Substitutions in an antibody Fv directed at a plasmid stabilization system protein

The target is a plasmid stabilization system protein from Oscillospiraceae.

Target sequence: MDYRIRYLPVSRQNLDDILKYFSGFYPGTLLRFVMDQRQCIDNLRTQPLMYSVYADFPVYRHIPVGDYIVFYVVNESNRTVEIHRILNGKQNVQSILDKDIV

Starting Fv, with VH and VL each numbered sequentially: VH: EVQLVESGGGLVQPGGSLRLSCAASGFTYDLGQNHWVRQAPGKGLEWVAYINLINGIKYYADSVKGRFTISADTSKNTAYLQMNSLRAEDTAVYYCARLDVQFDYDDDWFTFKTYWGQGTLVTVSS VL: DIQMTQSPSSLSASVGDRVTITCRASQSIDDFLAWYQQKPGKAPKLLIYSISSDQSGVPSRFSGSRSGTDFTLTISSLQPEDFATYYCQQLVSFPWTFGQGTKVEIK

Computed backbone of the complex, before any changes:
């Protein structure tokens, strides 16, 4: 049985901003991100534990997608993969994730 | 509902000029890429020009470089193709097209959307 | 520039036939290829993006595949509404380029 995917509100804003950002580049750049993100989502539906935990914040698992990192939590009680953040790897990821944990 | 309507086509002599317009209605996002694509009678599709609505970056097919200029006026939701120094081989139906990519959070799916106008005929003949 | 070589230029087929159309890119374009269907007097319609056949609103009889730089559109059982001209297009770089088209006609 496949896991459900749920984007938390802040992660929806993260993805919308990324799509807006890539729309300002070559068409291939946007399409590459879209295809990579879709593959990531398909993998999470069937194999949510295939990606490693994020060592500094091990409540999260993480997936590199281009220059971005998808942070997620697997909720086994309702078989849901919760997408918490999608961040550029050059951002201050630790500061951002510290706020989410408290 | 998004719709694209081309206008400005017609009959023109070689060396003449025309300005095509592509009016958009029902448009909910400014994230699309605007293209002009032409099709000579009985022939295939040829991409002509592109403008990115966000940053104004433009590209042209080699066959039209220096003669055609793409532009947009976002306040009027309209893209333009200024065609100068027209030649017989520019005779075609000209389509404007828009490409958008969106994510549907209810279906967890990327939507690849293309919008095409009905086309406007340009005939370059003596 | 990336050239798209499409074959055949035309084919004749009957309702129910399996139809295969091939498009070759002159260099790698990954999966960034679109297939369009065009009927006379109409604008092109996006049929398949990349090699996926699971896109909403596309009949399941249409499928795409790739082997290196060779892309294939397959119609598993041709229907009367499928008689049209089909174009491939690479989406990777400018200038965007189309195959020359394949006209699918009633035999």

All structures and outcomes described here come from computation, and none has been measured.

1. With F94L in CDR-L3 of VL, predicted affinity stays about level with that of the starting design. VL Leu94 is modelled against target Tyr26 and Pro27, a reasonable setting for a nonpolar side chain. The starting Fv cannot be placed reliably on the target, however, so there are no phenylalanine contacts to compare. The starting sequence remains the working design.

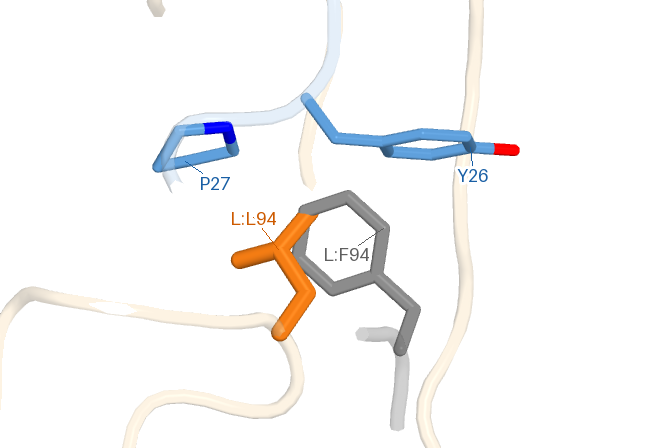
VL F94L beside target Tyr26 and Pro27, with the old side chain in gray, the new one in orange and target residues in blue. Only one of the repeated predictions is pictured each time, with dashes for its possible hydrogen bonds; the text follows the consensus of the predictions, so the two can differ.

2. This round combines VH N55H in CDR-H2 with VH W109D in CDR-H3, and according to the prediction the variant binds far better than the working design. VH His55 hydrogen-bonds to the backbone of target Tyr21 and rests against Tyr21, Gly24 and Phe25, where a helix gives way to a loop. VH Asp109 replaces a bulky aromatic group with a carboxylate that forms a salt bridge with target Arg38. Either interaction could help settle a previously uncertain binding mode, but their contributions cannot be separated. Both substitutions are carried forward.

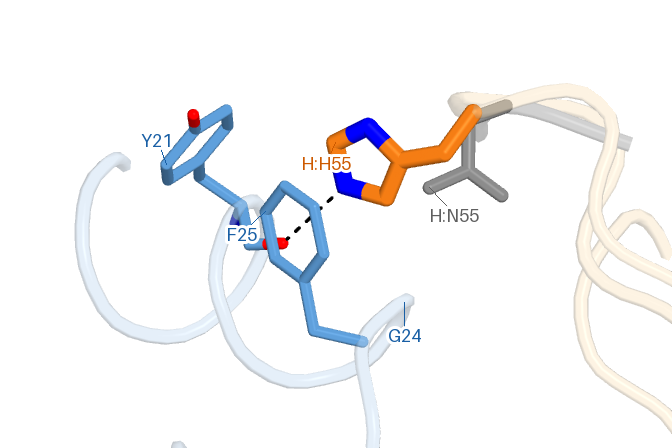
VH N55H with target Tyr21, Gly24 and Phe25, the earlier binder being superimposed on the new pose.

3. For VH Y105K in CDR-H3, the computed effect on binding is about neutral. VH Tyr105 lies against target Tyr7, Arg12, Leu15 and Asp16, with hydrogen bonds to Asp16 and the Arg12 backbone, whereas lysine keeps only the packing on Arg12. Its neighbours also change partners. VH Phe103 moves from target Ile41 to Arg12, and VH Asp108 transfers its salt bridge from target Arg45 to Arg12 while meeting Tyr7. This rearrangement may compensate for the missing ring. The working design keeps tyrosine.

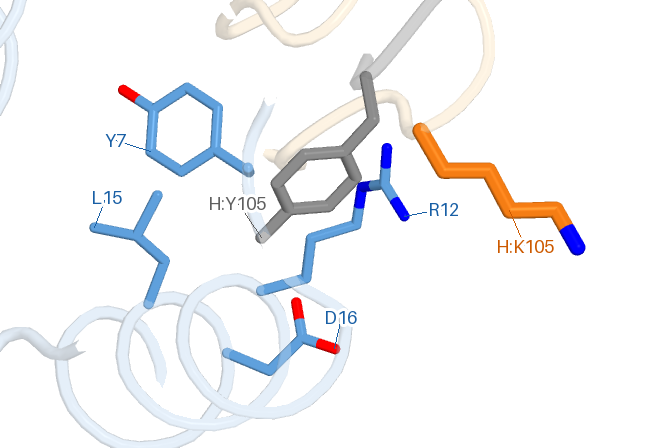
VH Y105K with target Tyr7, Arg12, Leu15 and Asp16.

4. After VH Y59F in CDR-H2 is made together with VH Y105K, the Fv is predicted to bind much as before. VH Tyr59 only grazes target Tyr26, while phenylalanine makes fuller contact with it. The lysine again retains only target Arg12, and VH Phe103 and Asp108 shift as in round 3. The added aromatic contact thus brings no evident advantage, and neither substitution is kept.

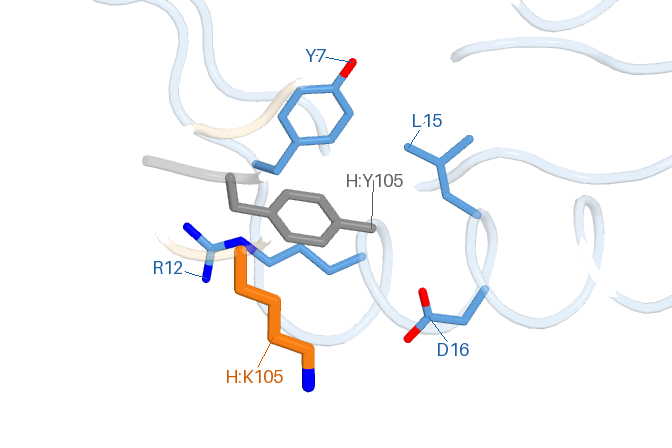
VH Y105K, as modelled in round 4, with target Tyr7, Arg12, Leu15 and Asp16.

5. Pairing VH I54W in CDR-H2 with VH F110Y in CDR-H3 is expected to leave affinity about unchanged. VH Ile54 leans on target Lys20, but the larger tryptophan finds no lasting partner. VH Tyr110 preserves the phenylalanine's packing against target Leu19, Val34 and Gln37 and adds a hydrogen bond to Gln37, while losing Arg38. VH Tyr105 also stops packing against target Asp16. Gains and losses may cancel, and the working design is unaltered.

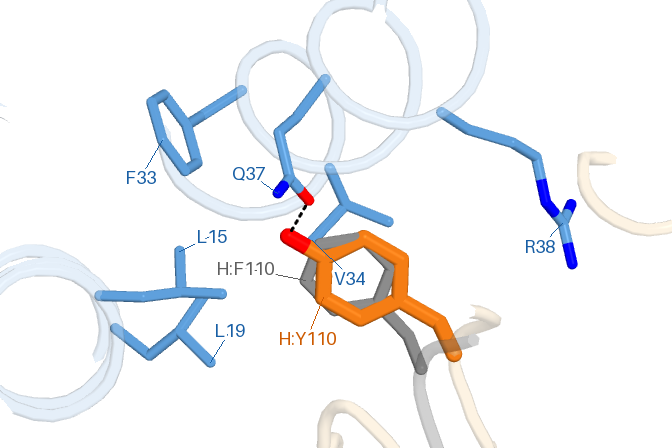
VH F110Y among target residues including Leu19, Val34, Gln37 and Arg38.

6. With VH D109T and, in CDR-L1, VL F32N, modelled affinity remains close to that of the working design. Threonine gives up the salt bridge to target Arg38 and makes no stable contact in its place. VL Phe32 covers target Leu31 and Met35, whereas the small, polar asparagine merely brushes Pro27, Gly28 and Leu31. Elsewhere, VH Val101 reaches target Leu19, and VL Leu91 replaces VL Phe94 against target Pro27. These contacts do not fully explain why the losses are tolerated. Neither substitution is adopted.

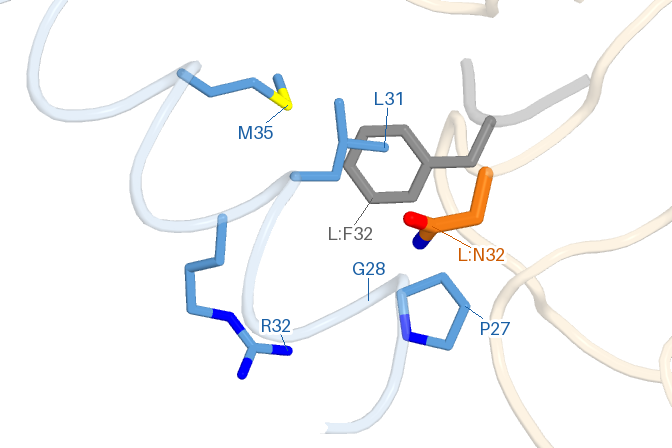
VL F32N with target Pro27, Gly28, Leu31, Arg32 and Met35.

7. The VH D108N variant, altered in CDR-H3, is predicted to bind better than the working design. The aspartate forms a salt bridge with target Arg45. Asparagine instead hydrogen-bonds to target Tyr7, Asp42 and the backbone of Arg38, and packs against Tyr7 and Ile41. An amide can donate hydrogen bonds, so it plausibly suits a site beside an acid and a backbone carbonyl better than a carboxylate does. The rest of the loop adjusts as well. VH Val101 and Phe103 gain target Val34, and VH Tyr105 bonds to the backbone of target Asp16, while VH Phe103 leaves target Ile41 and VH Phe110 leaves target Leu19 and Gln37. D108N enters the working design.

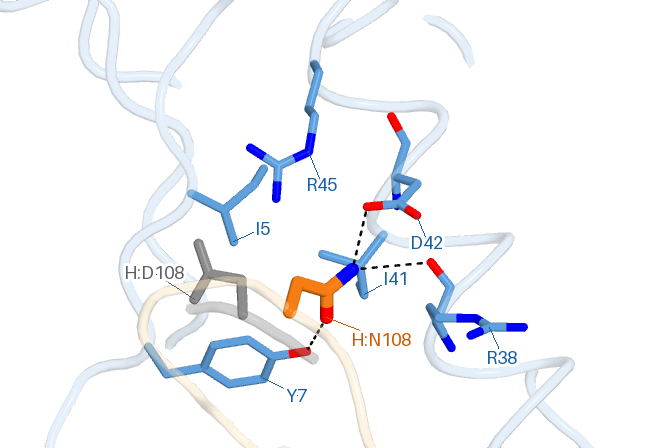
VH D108N with target Ile5, Tyr7, Arg38, Ile41, Asp42 and Arg45.

8. Computed against the working design, VH D106Y with VL F94I makes little difference to binding. In CDR-H3, VH Tyr106 exchanges the aspartate's salt bridge to target Arg12 for a hydrogen bond and packing with the same residue. VL Ile94 touches target Tyr26 and Pro27, where phenylalanine touches only Tyr26. CDR-H2 gains contacts with target Ser23, Gly24 and Tyr26, but VH Phe103 loses target Val34 and VH Tyr105 loses part of its hold on target Asp16. The exchange appears even, and the pair is set aside.

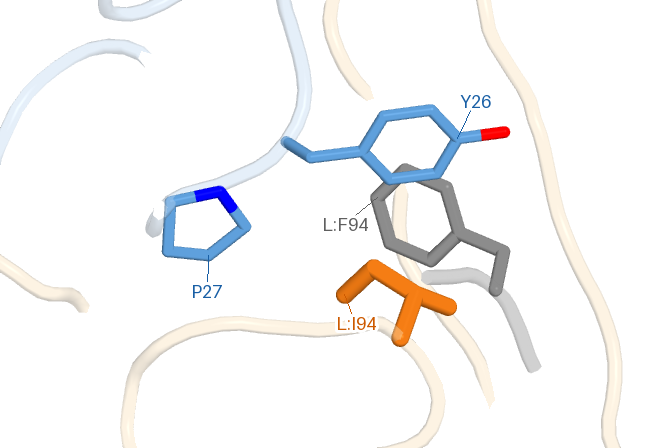
VL F94I with target Tyr26 and Pro27.

9. After VH F110Y alone, the Fv is predicted to bind more loosely. VH Phe110 now lies across target Val34, Met35 and Arg38, and tyrosine loses Met35. VH Phe103 also parts from target Val34, VL Phe32 from target Gly28 and VL Trp96 from target Pro27, although VL Val92 gains a backbone hydrogen bond with target Gly28 and VL Phe94 meets target Pro27. In round 5, with a different background and a second substitution, this tyrosine bonds to target Gln37. Here it has no such partner, which may make its hydroxyl costly against a largely nonpolar helix face. Phenylalanine stays.

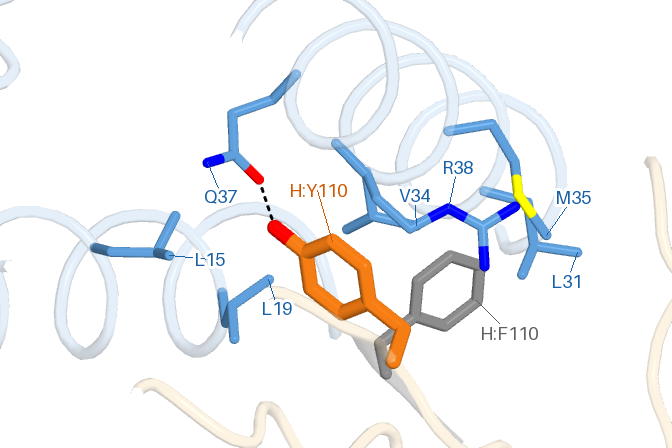
VH F110Y among target residues including Val34, Met35, Gln37 and Arg38.

10. VH Y59F on its own is expected to leave affinity intact. The tyrosine's marginal contact with target Tyr26 gives way to no persistent contact at all, and VH Val101 loses target Val34. Taken with round 4, this suggests that the hydroxyl at this peripheral position contributes little. The substitution is not retained.

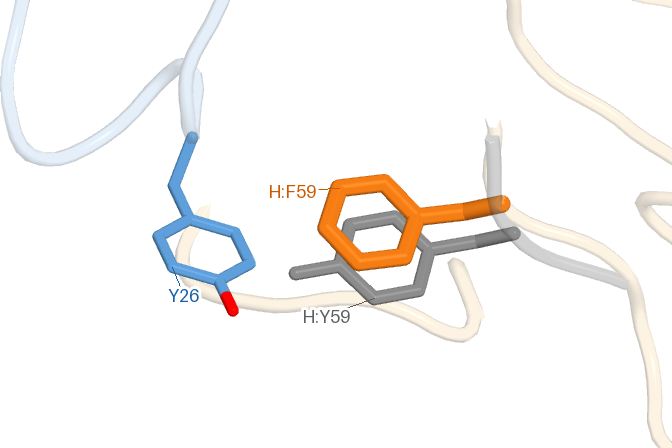
VH Y59F with target Tyr26.

11. With VH N52R in CDR-H2 and VH D109S, predicted affinity falls below that of the working design. VH Arg52 keeps the asparagine's contact with target Gly24 and adds packing and a backbone hydrogen bond at target Tyr21. Serine, by contrast, forfeits the salt bridge to target Arg38 and holds nothing steadily. VH Gln33 loses its bond to the backbone of target Ser23, and VH Val101 and Phe103 both leave target Val34, while Phe103 gains target Ile41 and VH Asn108 gains target Ile5. Either substitution could be responsible, particularly since loss of the same salt bridge is tolerated in round 6. Both are discarded.

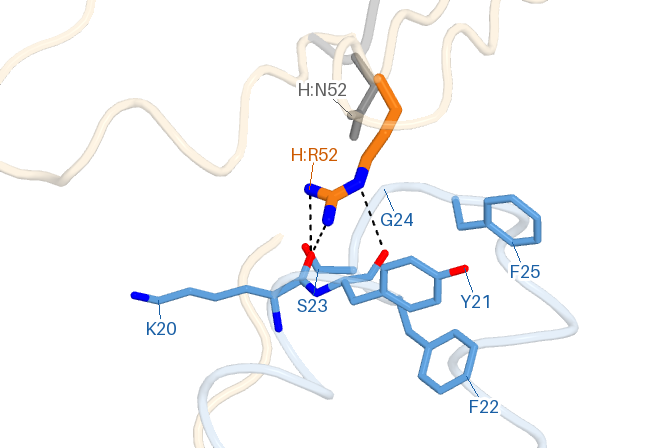
VH N52R with the target segment from Lys20 to Phe25.

12. According to the prediction, the VL F32I variant binds much as the working design does. Isoleucine meets the same target residues as phenylalanine, namely Gly28, Leu31 and Arg32. An aromatic ring therefore seems unnecessary for covering this stretch of helix. The working design keeps VL Phe32.

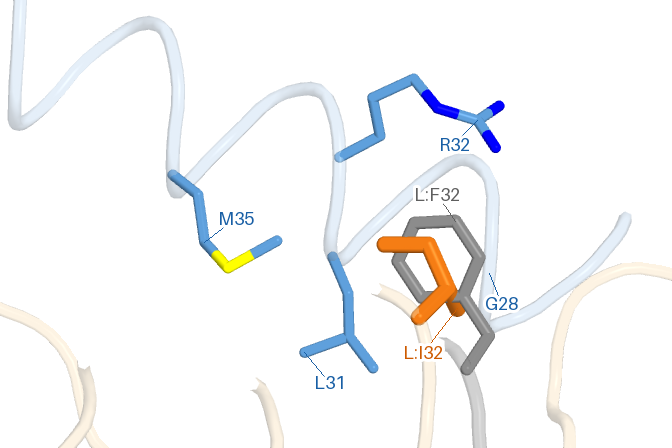
VL F32I with target Gly28, Leu31, Arg32 and Met35.

13. For the framework substitution VL Y49F, the computed outcome is flat for binding. Both rings sit against target Leu31, which suggests that the contact depends on nonpolar surface and has little use for the hydroxyl. VL Tyr49 remains in place.

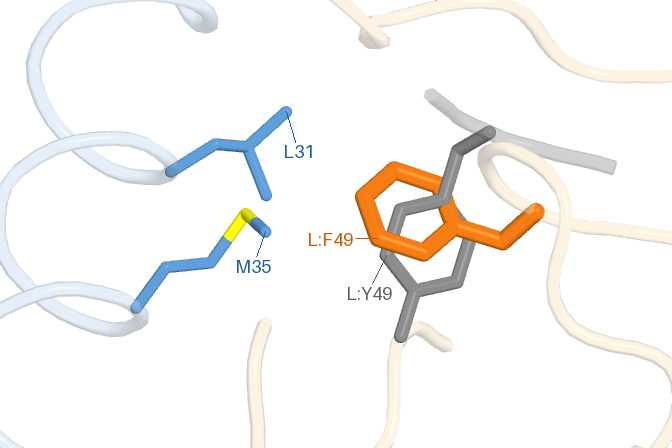
VL Y49F with target Leu31 and Met35.

14. After VH L99Y in CDR-H3, the Fv is predicted to bind more tightly. Leucine scarcely reaches target Pro27. The longer tyrosine packs against target Ser23, Pro27 and Leu30 and hydrogen-bonds to the backbone of Ser23 and Phe25. The turn between two target helices offers both nonpolar surface and accessible backbone groups, and a ring tipped with a hydroxyl plausibly satisfies both. In addition, VH Asn52 bonds to the backbone of target Gly24, and VH Phe112 meets target Pro27. L99Y is carried forward.

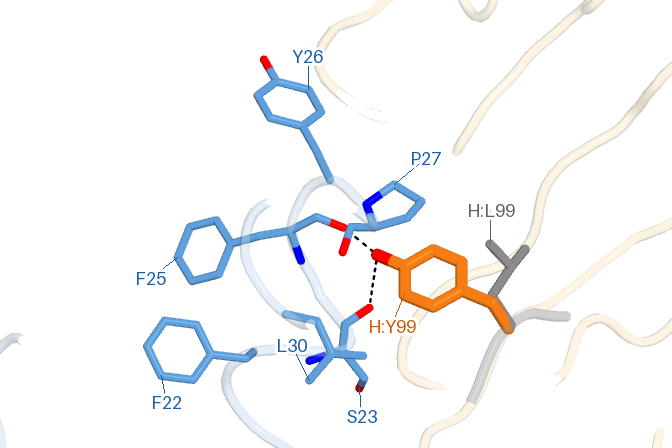
VH L99Y among target residues including Ser23, Phe25, Pro27 and Leu30.

15. VH Y99N is expected to lower affinity for the target. Asparagine keeps none of the tyrosine's contacts with target Ser23, Phe25, Pro27 and Leu30, presumably because it is too short. VH Tyr50 and Asn52 move their hydrogen bonds from the backbone of target Gly24 to that of Phe25 and Ser23, respectively, and VH Gln33 replaces VH Phe112 against target Pro27. Considered alongside leucine, the result suggests that neither polarity nor hydrophobicity suffices here without reach. Tyrosine is kept.

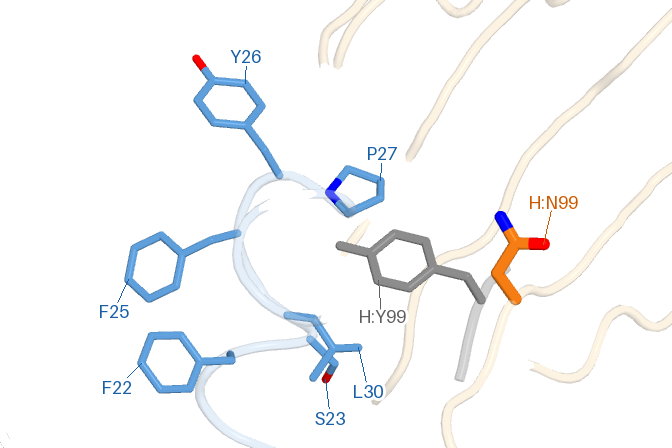
VH Y99N among target residues including Ser23, Phe25, Pro27 and Leu30.

The best design overall is that of round 14, which carries VH N55H, L99Y, D108N and W109D with an unchanged VL. It is predicted to bind far better than the starting Fv, and its interface is modelled with confidence.

Final Fv: VH: EVQLVESGGGLVQPGGSLRLSCAASGFTYDLGQNHWVRQAPGKGLEWVAYINLIHGIKYYADSVKGRFTISADTSKNTAYLQMNSLRAEDTAVYYCARYDVQFDYDDNDFTFKTYWGQGTLVTVSS VL: DIQMTQSPSSLSASVGDRVTITCRASQSIDDFLAWYQQKPGKAPKLLIYSISSDQSGVPSRFSGSRSGTDFTLTISSLQPEDFATYYCQQLVSFPWTFGQGTKVEIK

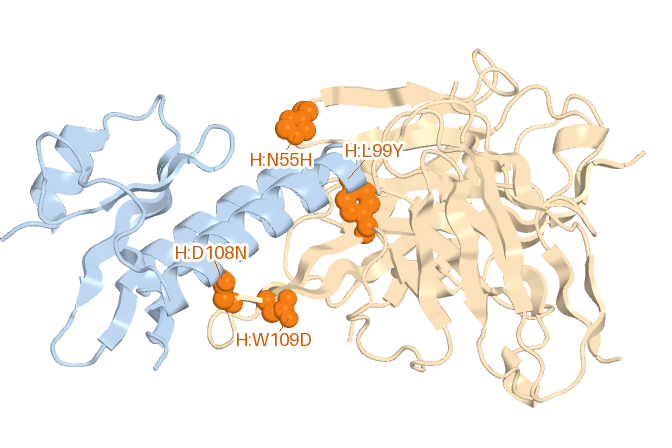
The whole final complex, with the target in pale blue, the binder in pale orange and the side chains that differ from the start as orange spheres.

The predictions favor a binder that hydrogen-bonds to the target backbone from Tyr21 to Phe25 while covering the nonpolar surface nearby. Tyrosine at VH 99 is the best-supported choice, since it is preferred to both leucine and asparagine. VH Tyr50, Asn52 and His55 bond to the same segment, although the predicted benefit of His55 is seen only together with VH Asp109.

Along the following helix and its surroundings, the favored side chains are mostly nonpolar. VH Val101, Phe103, Phe110 and Phe112 between them cover target Leu30, Leu31, Val34 and Met35, with VL Phe32 and Tyr49 also on Leu31. Beside target Tyr7 and Asp42, a neutral amide at VH 108 is preferred to an acid. Aspartates at VH 30, VH 106, VH 109 and VL 30 pair with target Lys20, Arg12, Arg38 and Arg32, respectively, though none of these salt bridges is tested in isolation.

The predictions argue against a short side chain at VH 99, an unpartnered hydroxyl at VH 110, and VH N52R combined with D109S. The substitutions tried at VH 59 and 105 and at VL 32, 49 and 94 are tolerated without predicted gain. The single substitutions that do improve predicted binding both supply hydrogen bonds, including to the target backbone, and packing from the same side chain.